User: The target is a PhoU domain-containing protein from Dictyobacter.

Target sequence: MAGSQVAVLRQQIESICFSMNRGLSGLASGTARHTFIVHKHMELQSAQEQLAHVIGDEKSIVTMCEIYERSVVDG

Starting nanobody, numbered sequentially: DVQLVESGGGLVQPGGSLRLSCAASGDISSFNNLGWYRQAPGKQRELVATILLGVLKIYADSVKGRFTISRDNAKNTVYLQMNSLRPEDTAVYYCNAVKKPSPTDYEDYWGQGTLVTVSS

Folding the sequences together gives this model.
């Protein structure tokens, strides 16, 4: 159960990071909008908090940062 | 409430560097976002860099590798180190802070801006 839940939450965080990177690259409109970024940050915060309930605060933050860095570098 | 004051803008030659500061008055311990936006004449305001959750640094593609955002929590100050500046970086740079008083509502704070001009 926890492993499957962690996998789902990791995929959710990855999707949010991908969406943010598309908005920053200008593919959505050529300029990122503040409201878009704020909403994406709130989505990410919610997913990170859910992950923290399963694996703890410190590990969840590290995991989120690793996912974001991979989405930028591998993209 | 919270007030944001930018400083550090000015005129610089291409390839030069500037460091912008954004000093916040008031309590910023609960801010979700601290970051920098810029607006060139005739263009929409765009994200330059932001810090999410106090840790995740997000940059616009056009500034990656050249700009670095950082935060000094003790001084309630956010910095933007701008290196290898180009004429297209010319803009008014705005500090932004977002405070979320509830899951469905947030408070949005902006400074008055500091002008950066990159010209020969």
């Amino acid at each position: 159960m926890a492993g499957s839940q962690v996998a789902v939450l990791r995929q959710q965080i990855e999707s949010i990071c991908f969406s943010m990177n598309r908005g920053l690259s200008g593919l959505a409109s050529g300029t990122a909008r503040h409201t878009f970024i704020v909403h994406k940050h709130m989505e990410l915060q919610s997913a990170q908090e859910q992950l923290a309930h399963v694996i703890g605060d410190e590990k969840s933050i590290v995991t989120m940062c690793e996912i974001y860095e991979r989405s930028v570098v591998d993209g | 409430d919270v007030q944001l004051v930018e400083s550090g803008g000015g005129l610089v030659q291409p390839g030069g560097s500037l460091r912008l500061s954004c000093a916040a008055s008031g309590d910023i311990s609960s801010f979700n976002n601290l970051g920098w936006y810029r607006q060139a004449p005739g263009k929409q305001r765009e994200l330059v860099a932001t810090i999410l959750l106090g840790v995740l640094k997000i940059y616009a593609d056009s500034v990656k590798g050249r700009f670095t955002i950082s935060r000094d929590n003790a001084k309630n100050t956010v910095y933007l180190q701008m290196n290898s500046l180009r004429p297209e970086d010319t803009a008014v740079y705005y500090c932004n802070a977002v405070k979320k008083p509830s899951p469905t509502d947030y408070e949005d704070y902006w400074g008055q801006g500091t002008l950066v001009t990159v010209s020969s």

Model: Every structure here, and every gain, loss or neutral effect, is a computational estimate rather than a measurement.

User: Does the binder bind better with valine in place of Leu56 and leucine in place of Tyr106?

Model: No, it is predicted to bind worse. Leu56 in CDR2 rests against target Cys65 and Tyr68, and Tyr106 in CDR3 covers target Val38 and Met42. Both replacements are smaller and may leave gaps, but the variant has no reliable pose to show this. The starting design remains the running best.

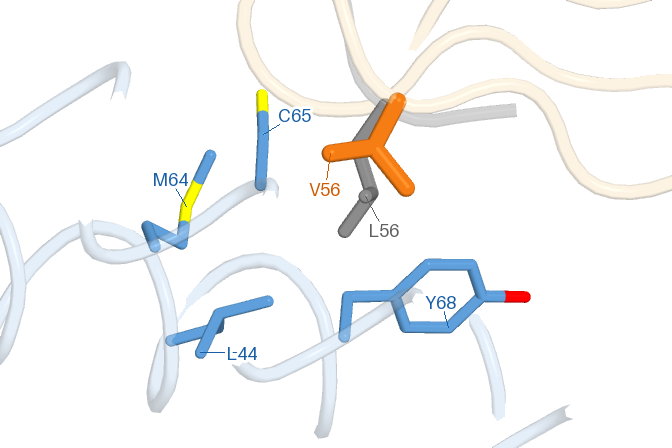
Valine in place of Leu56 near target Cys65 and Tyr68, with the old side chain gray, the new orange and target residues blue. Here and below, any dashes link polar atoms that lie close in one sampled model; the text follows the consensus of the predictions, so the two can differ.

User: Does valine in place of both Thr50 and Leu56 push affinity up or down?

Model: Far down, by prediction. Thr50 in CDR2 has no stable contact to lose, and again no pose is trustworthy. The shortened side chain at 56, common to both steps, is a suspect, though never tested alone.

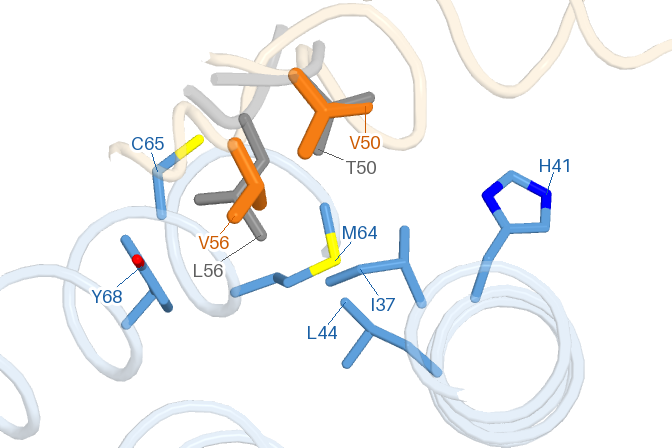
Valines in place of Thr50 and Leu56, with target Ile37, His41, Cys65 and Tyr68.

User: Would you keep or drop a variant with phenylalanine in place of Leu53 and methionine in place of Leu56?

Model: Either way; predicted binding hardly shifts. In CDR2, Phe53 adds target His41 and Leu44 to leucine's Gln45 and Met64. Met56 keeps Cys65 and Tyr68 and also reaches Leu44 and Met64. The extra contacts bring no clear gain, so the running best stands.

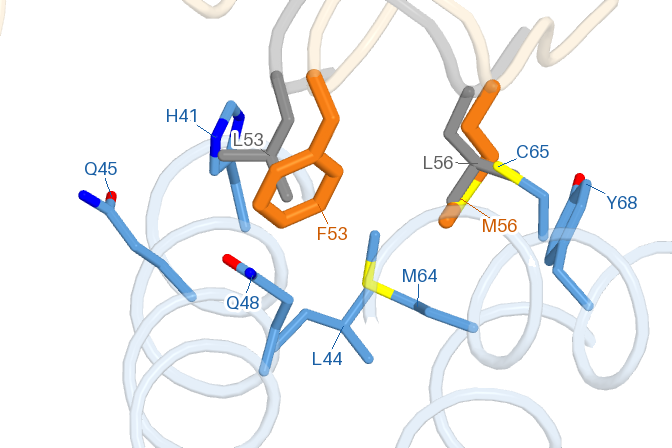
Phenylalanine in place of Leu53 and methionine in place of Leu56, with target Leu44, Met64 and Tyr68.

User: Is binding preserved with methionine in place of Asn33?

Model: Preserved and improved, the predictions say. Asn33 in CDR1 hydrogen-bonds to target His41, whereas methionine gives up that bond and lies against Ile37 and Val38. A flexible, nonpolar side chain probably suits this greasy stretch of helix better. This becomes the running best.

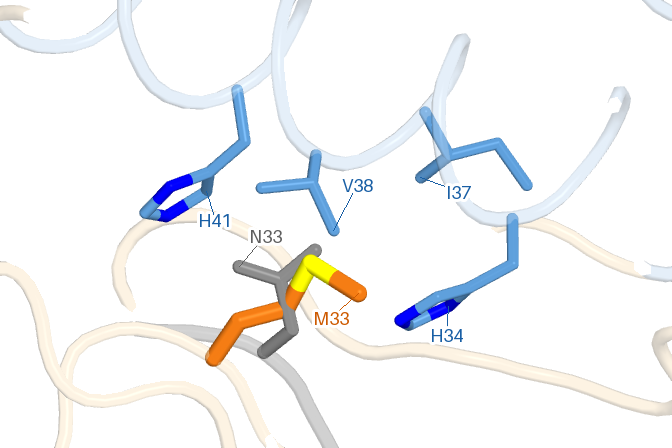
Methionine in place of Asn33, with target Ile37, Val38 and His41.

User: Is binding better with valine in place of Leu53 and arginine in place of Lys100?

Model: Yes, it is predicted to be better. Val53 retains the backbone hydrogen bond to target His41 that Leu53 makes in the running best. It still meets Leu44, Gln45 and Met64, and trades side-chain contact with His41 for Gln48. In CDR3, Arg100 keeps lysine's contact with Met42, adds Gln45 and forms a salt bridge with Glu49. That charge pairing plausibly helps, but neither substitution is isolated. Both carry forward.

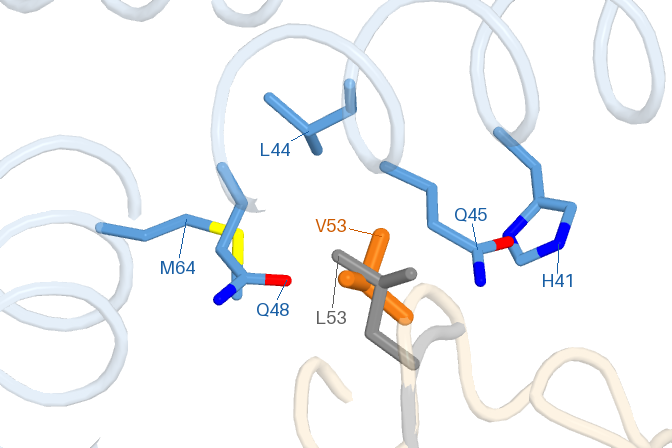
Valine in place of Leu53, with target His41, Leu44, Gln45, Gln48 and Met64.

User: What about histidine in place of Val55 and phenylalanine in place of Tyr106: up or down?

Model: Sharply down in predicted affinity. Val55 in CDR2 nestles against target Ile61 and Cys65, which the larger, more polar histidine only grazes, and binder Val53 loses its bond to His41. Phe106 keeps Val38 and Met42 and adds His39, so position 55 seems the likelier cause.

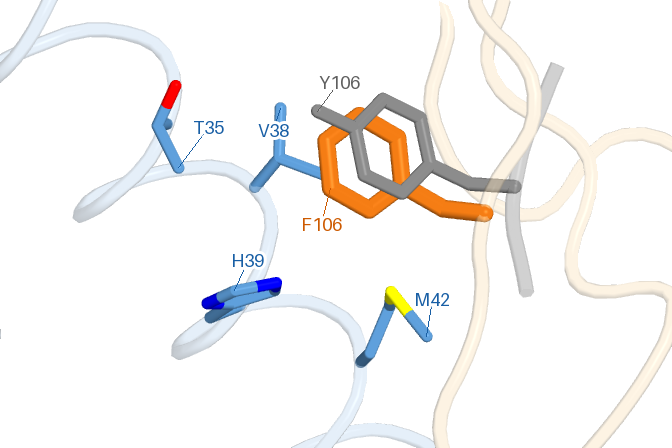
Phenylalanine in place of Tyr106, with target Val38, His39 and Met42.

User: Keep or drop leucine in place of both Met33 and Val53?

Model: Drop it; predicted binding suffers. Leu33 touches target Val38 and His41, as methionine does in the running best. Leu53, however, holds only Gln45 and loses the backbone bond, while binder Leu52 leaves Met20 and Ile37. CDR2 appears less well seated, though either substitution could be responsible.

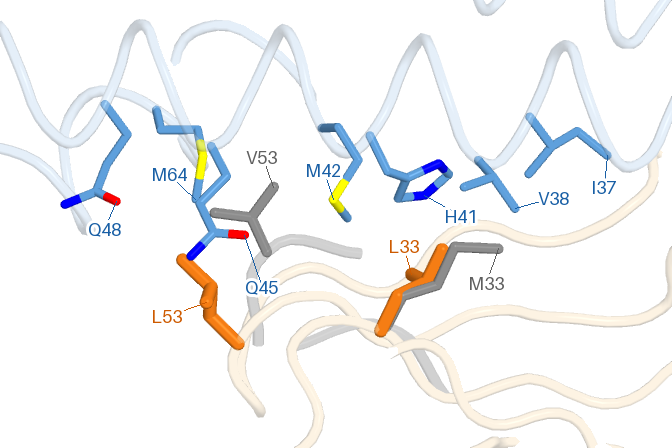
Leucines in place of Met33 and Val53, with target Val38, His41 and Gln45.

User: Does binding survive glycine in place of Met33 and threonine in place of Leu52?

Model: It is predicted to fall greatly. Glycine has no side chain to cover target Val38 and His41. Thr52 in CDR2 hydrogen-bonds to His41 but gives up leucine's contacts with Met20 and Ile37. The new bond probably cannot repay so much lost nonpolar contact.

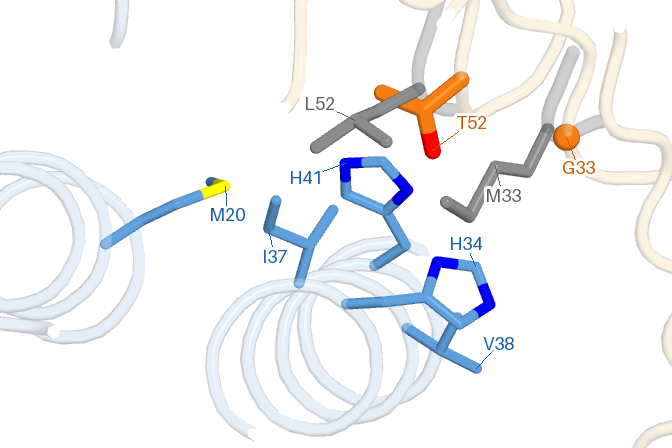
Glycine in place of Met33 and threonine in place of Leu52, with target Met20, Ile37, Val38 and His41.

User: Does it bind better with threonine in place of Val53 and arginine in place of Tyr106?

Model: No, far worse by prediction, and without a dependable pose. Threonine puts a hydroxyl where valine meets target Leu44 and Met64, and arginine puts a charge where tyrosine covers Val38 and Met42. Either could be costly to bury.

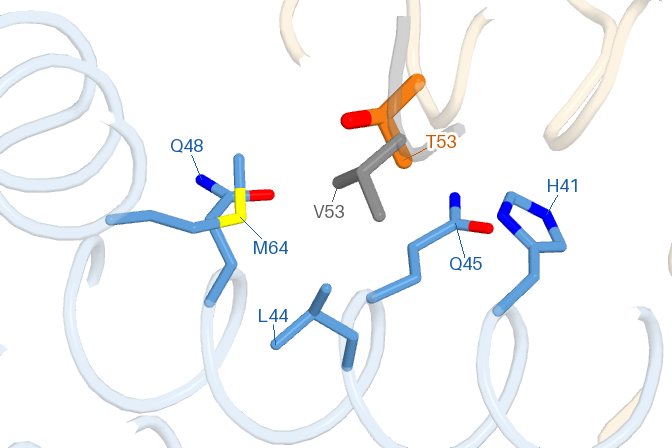
Threonine in place of Val53, overlaid on the earlier design's pose, with target Leu44, Gln45 and Met64.

User: Which way does glutamate in place of Val55 push affinity?

Model: Steeply down, as computed. Valine's contacts with target Ile61 and Cys65 vanish, glutamate finds no steady partner, and binder Val53 loses Leu44 and Gln48. Together with the histidine variant, this suggests the patch prefers a compact, nonpolar side chain.

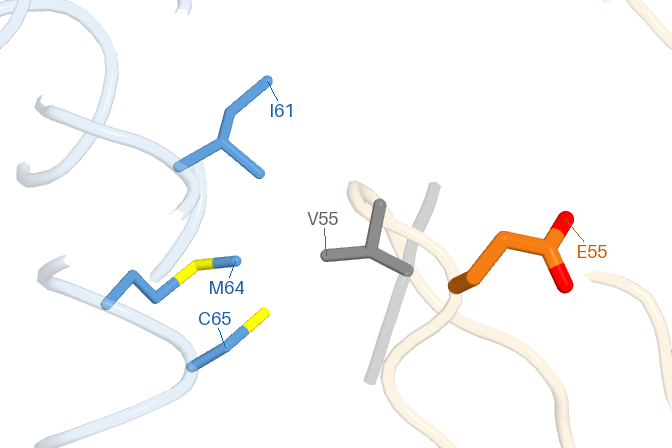
Glutamate in place of Val55, with target Ile61, Met64 and Cys65.

User: Would you keep glycine in place of Asn32 and methionine in place of Ile58?

Model: Keep them; predicted binding improves. In CDR1, Asn32 leans on target Gln45, whereas glycine merely brushes His41. In CDR2, Met58 keeps Met20 and exchanges Tyr68 for Leu24, while the backbone of binder Lys57 gains a hydrogen bond to Tyr68. The loop may settle more favorably, even though Leu52 loses Ile37 and His41. The credit cannot be divided, and both join the running best.

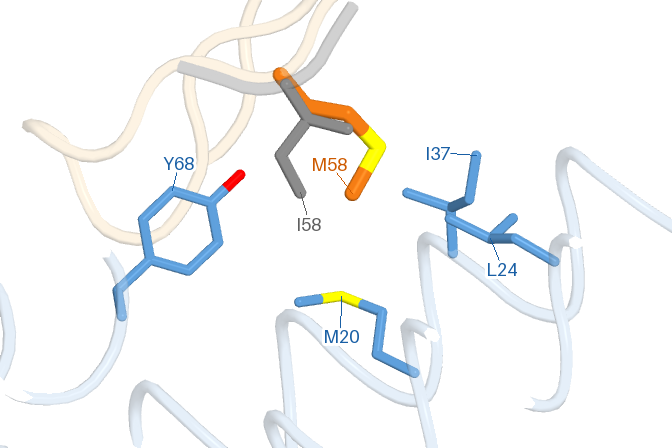
Methionine in place of Ile58, with target Met20, Leu24 and Tyr68.

User: Is binding preserved with serine in place of Asp105 and glutamate in place of Asp108?

Model: Yes, essentially, in the predictions. Both sit in CDR3. Position 105 only skims target Met42 either way, and Glu108 maintains aspartate's hydrogen bond to His34. The running best is unchanged.

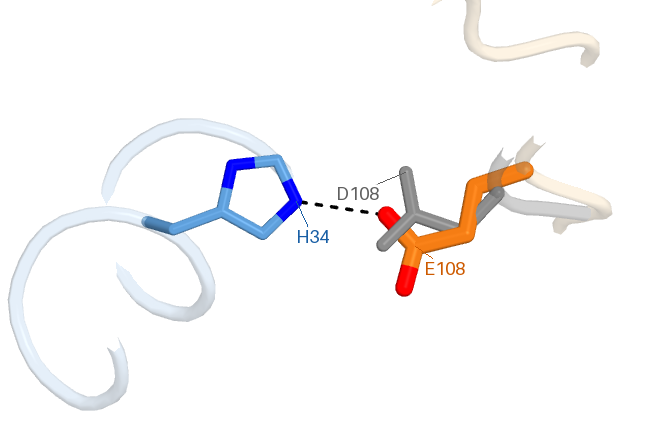
Glutamate in place of Asp108, with target His34.

User: Is it any better with serine in place of Asp105 and threonine in place of Glu107?

Model: No, predicted binding is about the same. Ser105 again skims target Met42, and neither residue at 107 holds a steady contact. These two negative charges seem dispensable, but the variant is not carried forward.

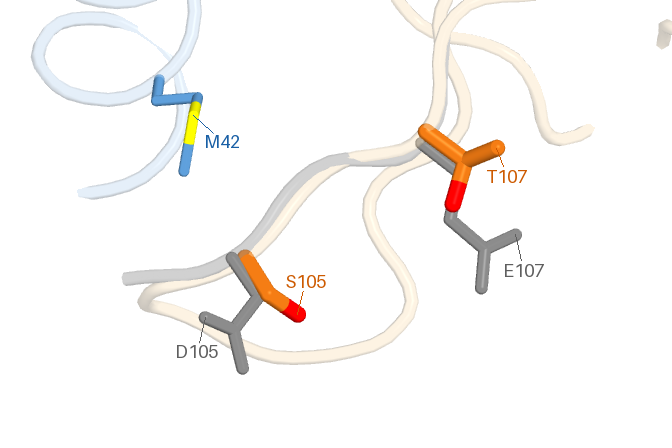
Serine in place of Asp105 and threonine in place of Glu107, with target Met42.

User: Do aspartate in place of Lys99 and glutamate in place of Asp108 raise or lower affinity?

Model: Neither, it seems from the predictions. Position 99 in CDR3 makes no lasting contact with either charge, and Glu108 again bonds to target His34. The running best stays.

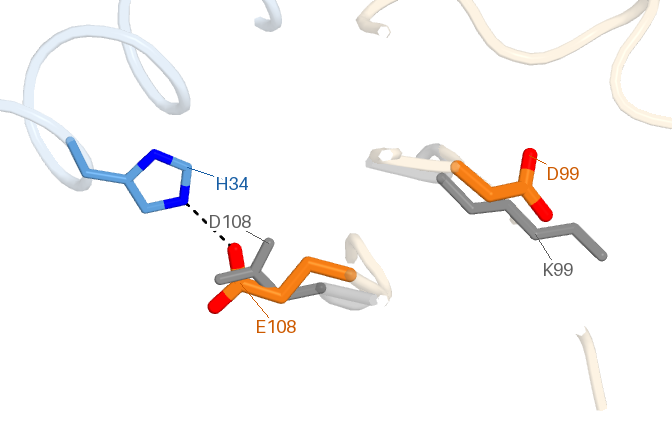
Aspartate in place of Lys99 and glutamate in place of Asp108, with target His34.

User: Keep or drop asparagine in place of Leu52 and glycine in place of Leu56?

Model: Drop them; predicted binding suffers badly. Leu52 touches target Met20, and Leu56 spans Met64, Cys65 and Tyr68. Removing two hydrophobic anchors probably undermines CDR2, although no credible pose emerges to confirm it.

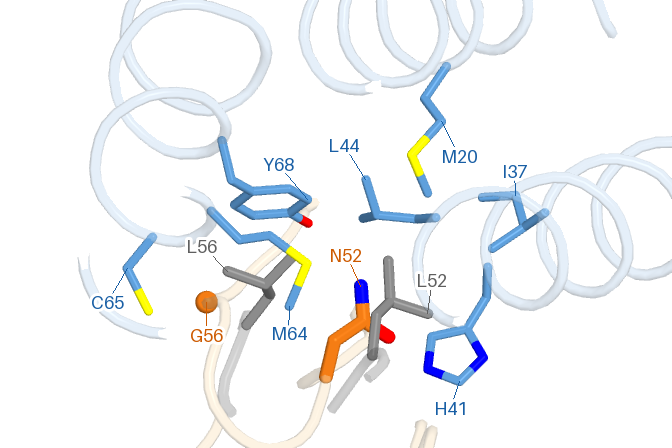
Asparagine in place of Leu52 and glycine in place of Leu56, with target Met20, Met64, Cys65 and Tyr68.

User: Is binding preserved with serine in place of Val53 and phenylalanine in place of Tyr106?

Model: No, it is predicted to be reduced. Ser53 keeps the backbone bond to target His41 and adds a second hydrogen bond there, but loses Leu44, Gln45 and Met64. Phe106 keeps Val38 and Met42, so the loss more likely arises at 53.

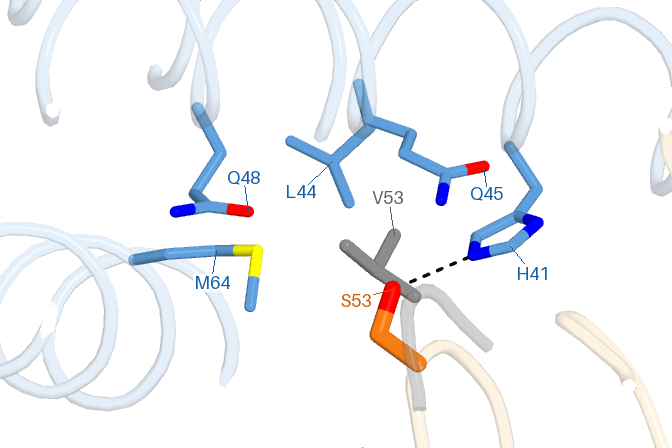
Serine in place of Val53, with target His41, Leu44, Gln45 and Met64.

User: Which design is best overall?

Model: The one carrying Gly32, Met33, Val53, Met58 and Arg100. It is predicted to bind far better than the start, with a confidently modelled interface.

Final sequence: DVQLVESGGGLVQPGGSLRLSCAASGDISSFGMLGWYRQAPGKQRELVATILVGVLKMYADSVKGRFTISRDNAKNTVYLQMNSLRPEDTAVYYCNAVKRPSPTDYEDYWGQGTLVTVSS

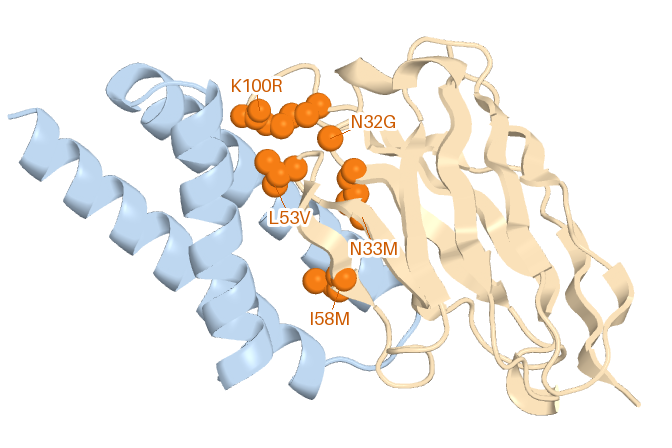
The final complex, with the target pale blue, the binder pale orange and side chains that differ from the start as orange spheres.

User: What does this target want from a binder?

Model: The predictions favor nonpolar side chains against its helices. Binder Met33 covers target Ile37, Val38 and His41, while Val98 meets Val38 and aromatic Tyr106 covers Val38 and Met42. In CDR2, they favor Leu52 and Met58 at target Met20, valine at 53 beside Leu44 and Met64, valine at 55 against Ile61 and Cys65, and leucine or perhaps methionine at 56 near Tyr68.

Specific polar contacts complete the modelled interface: binder Arg100 pairs with target Glu49, Tyr37 and an acidic residue at 108 bond to His34, and the backbone at 53 and 57 bonds to His41 and Tyr68. Positions 99, 105 and 107 appear tolerant.

The predictions disfavor glutamate at 55. They also argue against shrinking 33 or 56 and placing polar groups at 52, 53 or 55, or a charge at 106, though that evidence comes from paired substitutions.